Mutating an antibody Fv against a Saccharopolyspora colicin-like immunity protein

Target, a self-protective colicin-like immunity protein or one domain of it: MNNVIDSLPPELQGVFIAVLREYDSGLLKSLRTSSEPSQDEREAVEEILSDAFSEHRDADGEPTDRGRLIDDALGKFLLRWPVEG

Starting antibody: VH: EVQLVESGGGLVQPGGSLRLSCVASGLSIKAGLMSWVRQAPGKGLEWVSAIKGLEDKTYYSDSVKGRFTISRDSSMNTLYLQMDSLRVEDTAVYFCARFVAGPDSNSKNDDIFLDYWGQGTLVTVSS VL: QSVVTQPPSVSAAPGQKVTISCSGGSFDLDDATVSWYQQLPGTAPKLLIYDNNKRASGIPDRFSGSKSGTSATLDITGLQTGDEADYYCGTYDNSLHRFVFGGGTKLTVL

Modelled complex:
Amino acid sequence: MNNVIDSLPPELQGVFIAVLREYDSGLLKSLRTSSEPSQDEREAVEEILSDAFSEHRDADGEPTDRGRLIDDALGKFLLRWPVEG
Amino acid sequence: EVQLVESGGGLVQPGGSLRLSCVASGLSIKAGLMSWVRQAPGKGLEWVSAIKGLEDKTYYSDSVKGRFTISRDSSMNTLYLQMDSLRVEDTAVYFCARFVAGPDSNSKNDDIFLDYWGQGTLVTVSS
Amino acid sequence: QSVVTQPPSVSAAPGQKVTISCSGGSFDLDDATVSWYQQLPGTAPKLLIYDNNKRASGIPDRFSGSKSGTSATLDITGLQTGDEADYYCGTYDNSLHRFVFGGGTKLTVL
């Protein structure tokens, strides 16, 4: 029962789910039903969360609080599931 | 195939500067946790610096803080170490390395280790 | 002075077993996981063991790790002359955002 989402710290799961639901709900479903993401899924998560991060900046180009959460979630994901290939 | 290739080492006088590069292939350095580790001749491994996240948060050992700057260019998949105000004790082989996390979630400290290492580049600081 | 300590050297004959210890002084290894690295002469370090006792890809099972309380060990059985190297333990300190290596242990096979 330990899916890919469960590997993230609880405090980061919410933003991870919300971003994926918005950008690619099929990927979210796949990650909820598997214990390990494929390399293609890891690349997709990196791209999606990077794009979401870039949308959460203030007028000076600094990340908002939500942007920092997105960055933290991506960082934890990639530490556990690095992109290779 | 994963490769990390360092370059930019050489001979420099105390007080001088060098910039090291580490080109990654077969892995992405975007947003992840990357580090520099050094080894003085005949000595052990010493962690030097790390960079983390899309925000490029940086961390330094006390021995280099204020003198070294870690950075990266995700578009070139390249990690950098700018070394200023070099001292004789900075003489070492410098490795870049990647952090990853293992599956353990029970420890207070994260289950983090260094799975890929470059071959290193030699920096010699001599008067 | 390393936050975690290792004996500076160990030695044994081919075919024998050695144990290399890694213990935390001021850093509580009970709150962390330990990884082990092999550095053959003139080469870069490579990962041997992660998550206390899991072998990296391609590492033979004569290398094994364990952790009990605040002490970790690397056991090498069936020693070969090609095992002659420096061995480092390492651990991550979340509070300081830093990776910590032991001082290293030189293994001589004779």
């Amino acid at each position: 029962m330990n899916n890919v989402i469960d590997s993230l710290p609880p405090e980061l799961q919410g933003v991870f789910i919300a971003v994926l639901r918005e950008y690619d709900s099929g990927l979210l479903k796949s990650l909820r039903t598997s214990s390990e993401p494929s390399q293609d899924e890891r690349e997709a998560v990196e791209e999606i969360l990077s794009d979401a991060f870039s949308e959460h900046r203030d007028a000076d180009g600094e990340p908002t609080d939500r942007g920092r959460l997105i960055d933290d979630a991506l960082g934890k994901f990639l530490l556990r599931w690095p992109v290779e290939g | 195939e994963v490769q990390l290739v360092e370059s930019g080492g050489g001979l420099v006088q105390p007080g001088g500067s060098l910039r090291l590069s580490c080109v990654a292939s077969g892995l992405s350095i975007k947003a992840g946790l990357m580090s520099w580790v050094r080894q003085a001749p005949g000595k052990g491994l010493e962690w030097v610096s790390a960079i983390k996240g899309l925000e490029d948060k940086t961390y330094y050992s006390d021995s280099v803080k204020g003198r070294f700057t870690i950075s990266r260019d995700s578009s070139m998949n390249t990690l950098y170490l700018q070394m200023d105000s070099l001292r004789v004790e900075d003489t070492a082989v410098y490795f870049c390395a990647r952090f990853v996390a293992g599956p353990d979630s029970n420890s207070k400290n994260d289950d983090i280790f260094l799975d890929y290492w470059g071959q290193g580049t030699l920096v010699t600081v001599s008067s | 002075q390393s936050v975690v300590t290792q004996p500076p050297s160990v030695s044994a004959a081919p075919g024998q077993k050695v144990t290399i210890s890694c213990s935390g002084g001021s850093f509580d290894l009970d709150d962390a996981t330990v990884s082990w690295y092999q550095q053959l002469p003139g080469t870069a370090p490579k990962l041997l063991i992660y998550d206390n006792n899991k072998r990296a890809s391609g590492i033979p099972d004569r290398f094994s790790g364990s952790k009990s309380g605040t002490s970790a060990t690397l056991d090498i059985t069936g020693l070969q002359t090609g095992d002659e190297a420096d061995y480092y333990c390492g651990t991550y300190d979340n509070s300081l955002h830093r990776f910590v290596f032991g001082g290293g242990t030189k293994l001589t096979v004779l």

The prefixes H: and L: denote the heavy and light chains, each numbered sequentially rather than by an antibody convention; unprefixed residues belong to the target. The starting Fv met the target through its heavy chain. CDR-H1 reached the helical residues Glu46, Ser50, Leu74 and Leu79 and paired with the terminal strand, Val83 to Gly85. CDR-H2 lay against Phe53, Pro63 and Asp71, while CDR-H3 covered Lys76, Leu79, Arg80, Pro82 and Glu84.

All structures were modelled, and each effect came from comparing predicted interfaces, not from measurement. Every mutant was judged against the parent sequence, the best design up to that point.

1. The first mutant had leucine in place of H:Glu55 and threonine in place of H:Val100. The glutamate had touched Pro63 and formed a salt bridge with Arg68, but lay close to the like charge of Asp71; the valine had rested on Pro82. The mutant ranked better and became the parent sequence. H:Leu55 lay against Phe53, Pro63 and Asp71, keeping the backbone hydrogen bond to Asp71, while H:Thr100 bonded to the Leu79 backbone. Less repulsion and more nonpolar contact may have outweighed the lost salt bridge.

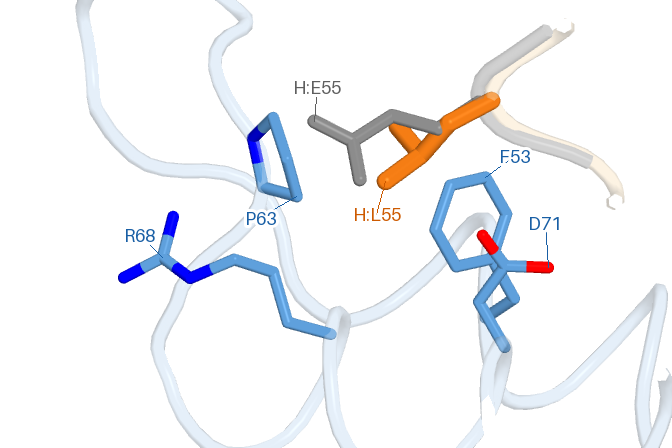
Leucine in place of H:Glu55 near Phe53, Pro63, Arg68 and Asp71, with the old side chain gray, the new one orange and target residues blue. Each close-up shows one of several predicted models, with close polar atoms joined by dashes; the text goes by what most predictions agree on, which may be fewer bonds.

2. Serine was put in place of H:Gly102 and glycine in place of H:Pro103, both of which had only grazed Arg80. The pair was computed to be unfavorable and was dropped. Both new residues made backbone hydrogen bonds to Arg80, so the contacts did not explain the result; losing proline may have loosened the loop.

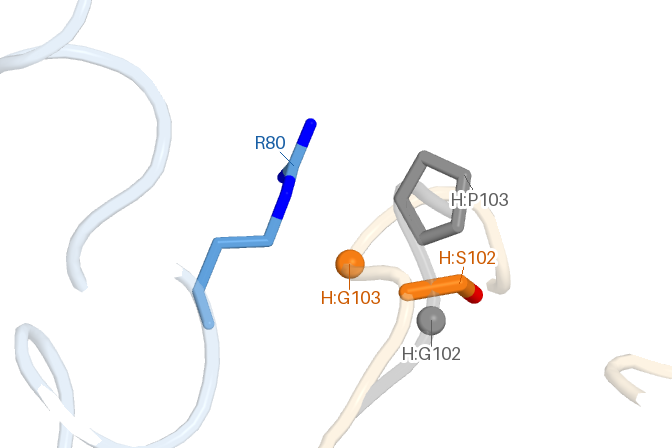
Serine in place of H:Gly102 and glycine in place of H:Pro103, beside Arg80.

3. This mutant carried alanine in place of H:Ser28 and phenylalanine in place of H:Gly32. The serine had hydrogen-bonded to Glu46 and paired backbones with Val83, while the glycine had scarcely reached Leu78. It ranked far worse, and no reliable binding arrangement emerged. A rigid ring may have crowded position 32, but the two effects could not be separated.

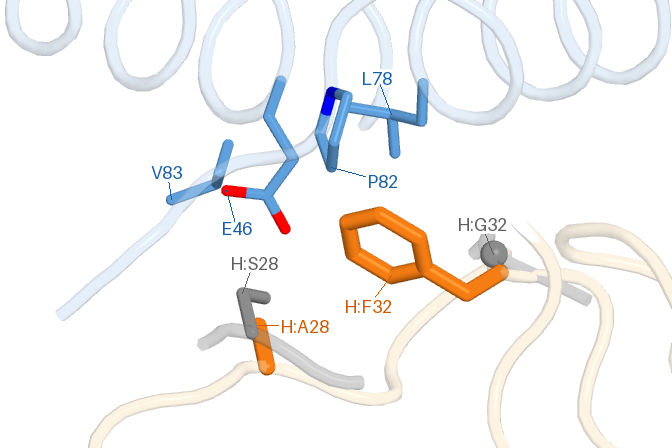
Alanine in place of H:Ser28 and phenylalanine in place of H:Gly32, with Glu46, Leu78, Pro82 and Val83.

4. Glutamate in place of H:Leu54 and aspartate in place of H:Leu55 altered two residues that together had covered Ser50, Phe53, Pro63, Asp71 and Leu74. The change was predicted to be severely damaging, and the complex could not be modelled with confidence. Carboxylates probably suited neither this largely nonpolar patch nor the nearby Asp71.

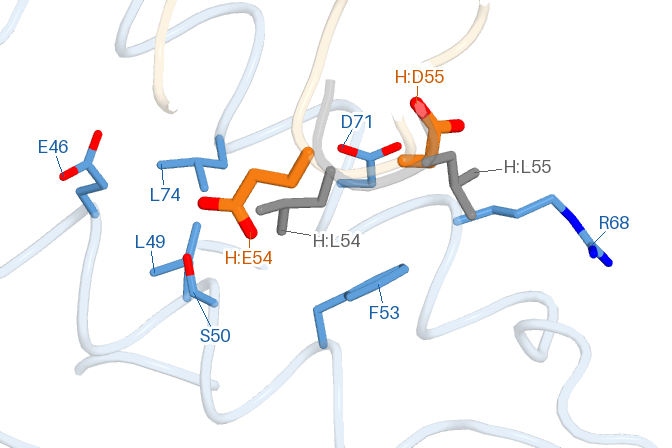
Glutamate in place of H:Leu54 and aspartate in place of H:Leu55, laid onto the parent's pose near Phe53, Asp71 and Leu74.

5. Valine in place of H:Thr100 reversed an earlier mutation, at a residue that had bonded to the Leu79 backbone. The reversion ranked better and was kept. Valine again rested on Pro82, and H:Arg98 gained contact with Glu84. A small nonpolar group evidently suited the spot better than a hydroxyl, which implied that H:Leu55 had supplied the gain in mutant 1.

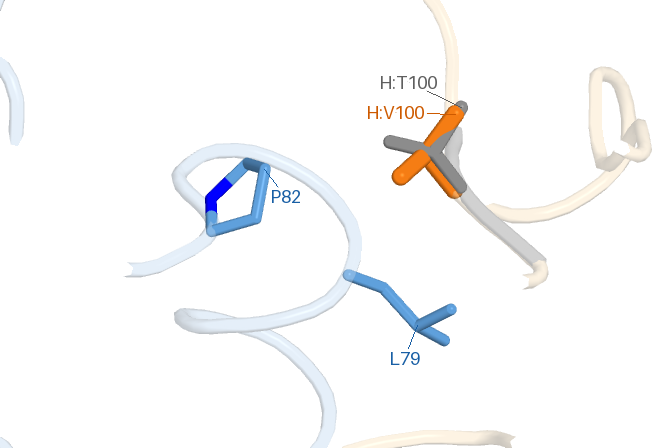
Valine in place of H:Thr100, near Leu79 and Pro82.

6. Methionine in place of H:Leu54 was combined with phenylalanine in place of H:Leu55; both leucines had touched Phe53. The combination was computed to be strongly unfavorable. Methionine preserved the contacts at position 54 and added Asp71, but phenylalanine lost side-chain contact with Phe53 and Asp71. Shape therefore seemed to matter here as well as hydrophobicity.

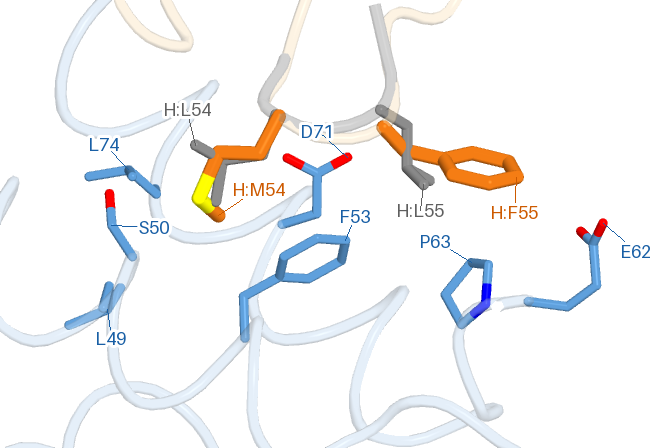
Methionine in place of H:Leu54 and phenylalanine in place of H:Leu55, near Phe53, Pro63, Asp71 and Leu74.

7. Asparagine was introduced in place of both H:Leu27, which had skimmed Val83 and Glu84, and H:Gly102, which had skimmed Arg80. The mutant ranked far worse. Neither asparagine made substantial contact, and although H:Asp110 gained a salt bridge with Arg80, H:Arg98 lay less closely against Glu84. Altered loop conformations were a possible cause, but the contacts gave no clear answer.

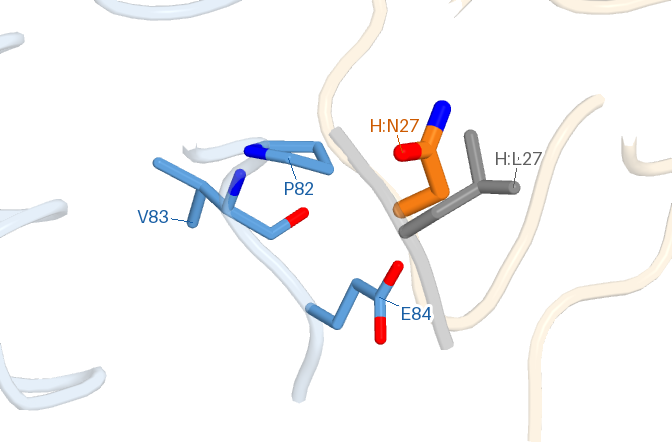
Asparagine in place of H:Leu27, beside Pro82, Val83 and Glu84.

8. The next mutant had methionine in place of H:Phe99, which had been marginally in touch with Leu79, and alanine in place of H:Pro103, which in this parent had leaned on Arg80. Together they were predicted to be highly damaging. Methionine remained peripheral, and alanine hardly reached Arg80. As in mutant 2, the proline ring may have been missed, though neither mutant tested it alone.

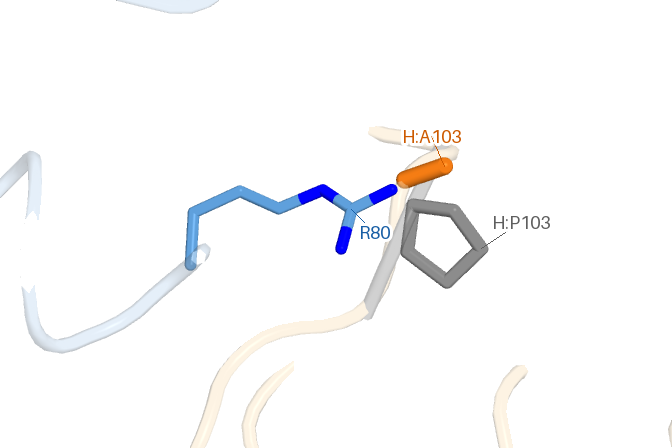
Alanine in place of H:Pro103, next to Arg80.

9. Leucine in place of H:Gly32 and histidine in place of H:Phe99 changed residues that had only brushed Leu78 and Leu79, respectively. The result was computed to be favorable, and both mutations entered the parent sequence. H:Leu32 now nestled against Leu78, whereas histidine stayed peripheral and H:Val100 drew back from Pro82. Leucine plausibly filled a nonpolar gap, adapting better than the phenylalanine of mutant 3, but it was not tested separately.

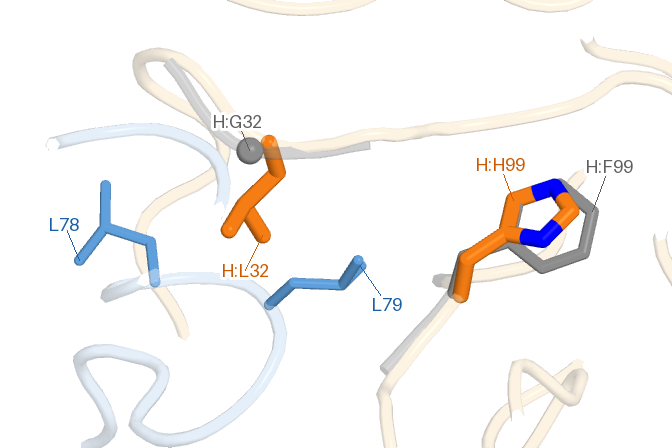
Leucine in place of H:Gly32 and histidine in place of H:Phe99, with Leu78 and Leu79.

10. Proline was put in place of H:Val100, by now only lightly touching Leu79 and Pro82, and arginine in place of H:Ile112, which had sat against Leu79. The mutant ranked far worse and yielded no dependable model of the complex. Proline may have distorted CDR-H3, or arginine may have brought charge onto a hydrophobic surface.

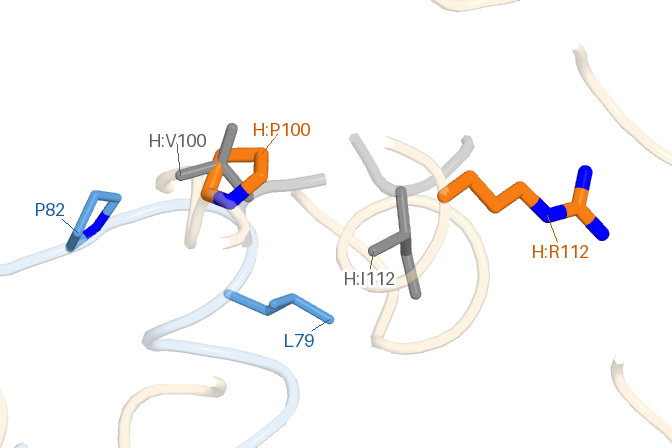
Proline in place of H:Val100 and arginine in place of H:Ile112, laid onto the parent's pose near Leu79 and Pro82.

11. Tryptophan in place of H:Arg98 replaced a side chain that had touched Pro82 and formed a salt bridge with Glu84. This single mutation was predicted to be very damaging. Tryptophan kept the Pro82 contact but could not form the salt bridge, suggesting that charge pairing was the arginine's main contribution.

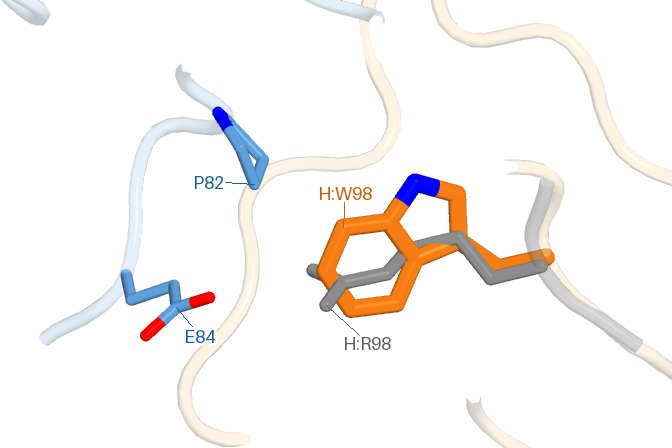
Tryptophan in place of H:Arg98, near Pro82 and Glu84.

12. Threonine in place of H:Ser28 was accompanied by arginine in place of H:Tyr116. The serine had engaged Glu46 and Val83, and the tyrosine had just reached Glu84. The pair was predicted to be advantageous and was carried forward. Threonine kept the backbone pairing and side-chain contact with Val83 but lost the hydrogen bond to Glu46, while arginine found no steady partner. Threonine's preference for strands, or added positive charge near an acidic target, may have helped; the contacts did not settle it.

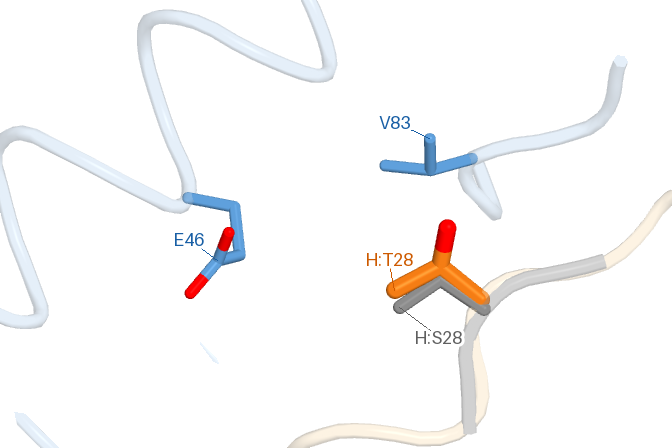
Threonine in place of H:Ser28, with Glu46 and Val83.

13. This mutant had leucine in place of H:Lys30, the salt-bridge partner of Glu46, and tryptophan in place of H:Val100, at the edge of Leu79 and Pro82. It ranked far worse. Leucine touched Glu46 without pairing its charge, tryptophan lay on Arg80 and bonded to its backbone, and the Fv shifted on the target. Lost charge pairing or excess bulk could each have been responsible.

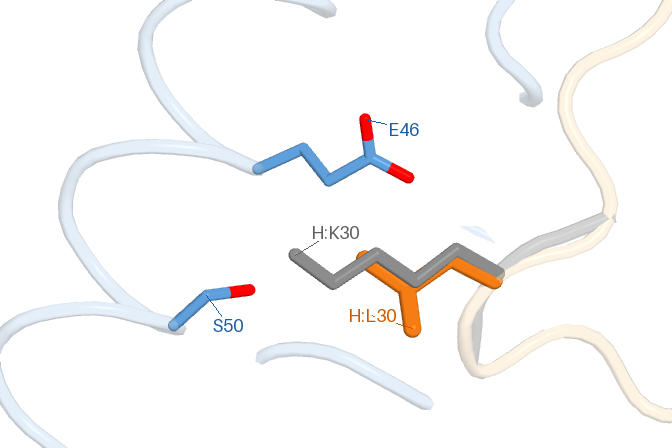
Leucine in place of H:Lys30, near Glu46 and Ser50.

14. Phenylalanine in place of H:Leu54 was paired with valine in place of H:Ile112. The leucine had contacted Ser50, Phe53, Asp71 and Leu74, and the isoleucine Leu79. The outcome was computed to be strongly unfavorable. Most contacts survived and others appeared elsewhere, but phenylalanine lost side-chain contact with Asp71. A poorer fit of the ring or the shorter valine was possible, though the contacts hardly explained so large a drop.

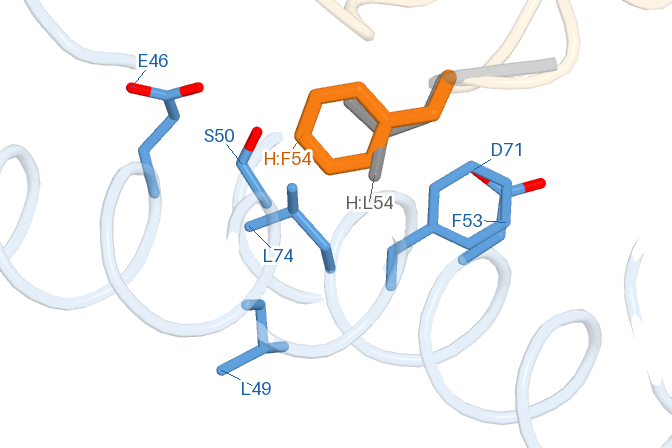
Phenylalanine in place of H:Leu54, near Ser50, Phe53, Asp71 and Leu74.

15. Valine was tried in place of H:Leu27, which had lain loosely along Pro82 to Gly85. The mutation was predicted to be tolerated, with no real change in rank, and the parent sequence stood. Valine settled against Glu84. Taken with mutant 7, this suggested that staying nonpolar mattered more than length here.

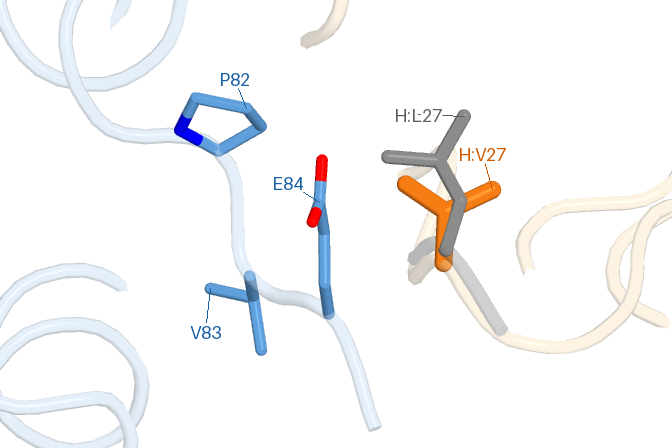
Valine in place of H:Leu27, beside Pro82, Val83 and Glu84.

16. Phenylalanine in place of H:Leu33, which had contacted Leu79, came with tyrosine in place of H:Gly53, which had grazed Asp71. The mutant ranked about the same and was not adopted. Phenylalanine retained Leu79 and tyrosine reached Asp72 and Gly75, but H:Leu54 lost side-chain contact with Asp71. Gains and losses may have cancelled.

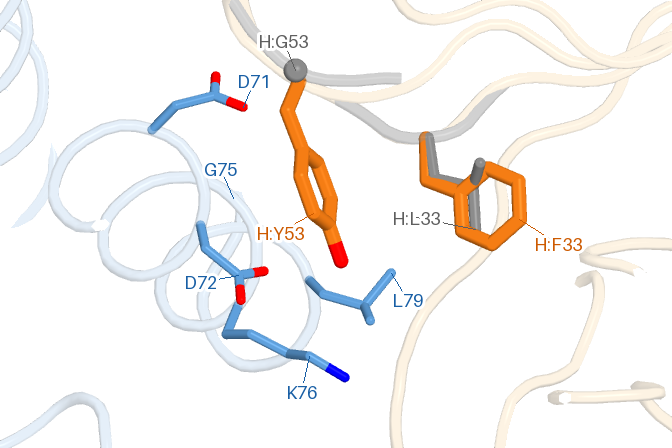
Phenylalanine in place of H:Leu33 and tyrosine in place of H:Gly53, with Asp71, Asp72, Gly75 and Leu79.

Mutant 12 was the best overall, ranking far better than the start, with a confidently predicted interface. It carried the new residues H:Thr28, H:Leu32, H:Leu55, H:His99 and H:Arg116.

Final antibody: VH: EVQLVESGGGLVQPGGSLRLSCVASGLTIKALLMSWVRQAPGKGLEWVSAIKGLLDKTYYSDSVKGRFTISRDSSMNTLYLQMDSLRVEDTAVYFCARHVAGPDSNSKNDDIFLDRWGQGTLVTVSS VL: QSVVTQPPSVSAAPGQKVTISCSGGSFDLDDATVSWYQQLPGTAPKLLIYDNNKRASGIPDRFSGSKSGTSATLDITGLQTGDEADYYCGTYDNSLHRFVFGGGTKLTVL

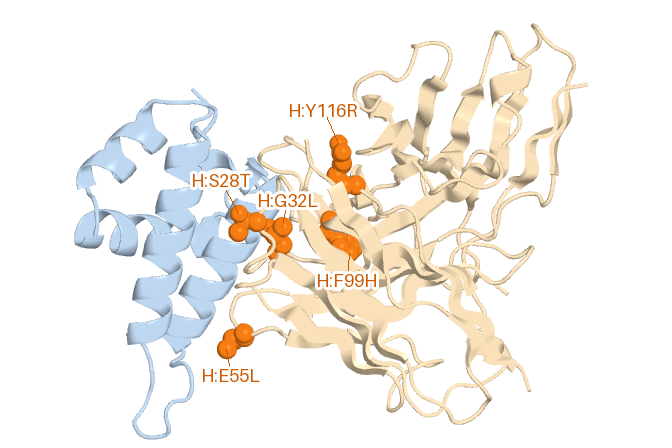
The final complex, with the target pale blue, the antibody pale orange and side chains that differ from the start as orange spheres.

The predictions favored aliphatic side chains over the target's nonpolar surface: H:Leu54 and H:Leu55 around Phe53, H:Leu32 on Leu78, and H:Ile112 on Leu79, where position 33 accepted leucine or phenylalanine. They favored positive partners for the flanking acids, H:Arg98 for Glu84 and, less certainly, H:Lys30 for Glu46. The best design also kept backbone pairing from H:Gly26 to Gly85, H:Thr28 to Val83 and H:Ala101 to Leu79, with a small nonpolar H:Val100 and with H:Pro103 against Arg80. The predictions disfavored losing H:Arg98 and, mostly on the evidence of paired mutations, acids or aromatic rings at heavy-chain positions 54 and 55, proline or tryptophan at 100, and changes at 102 and 103. Extra hydrogen bonds alone did not ensure a better rank.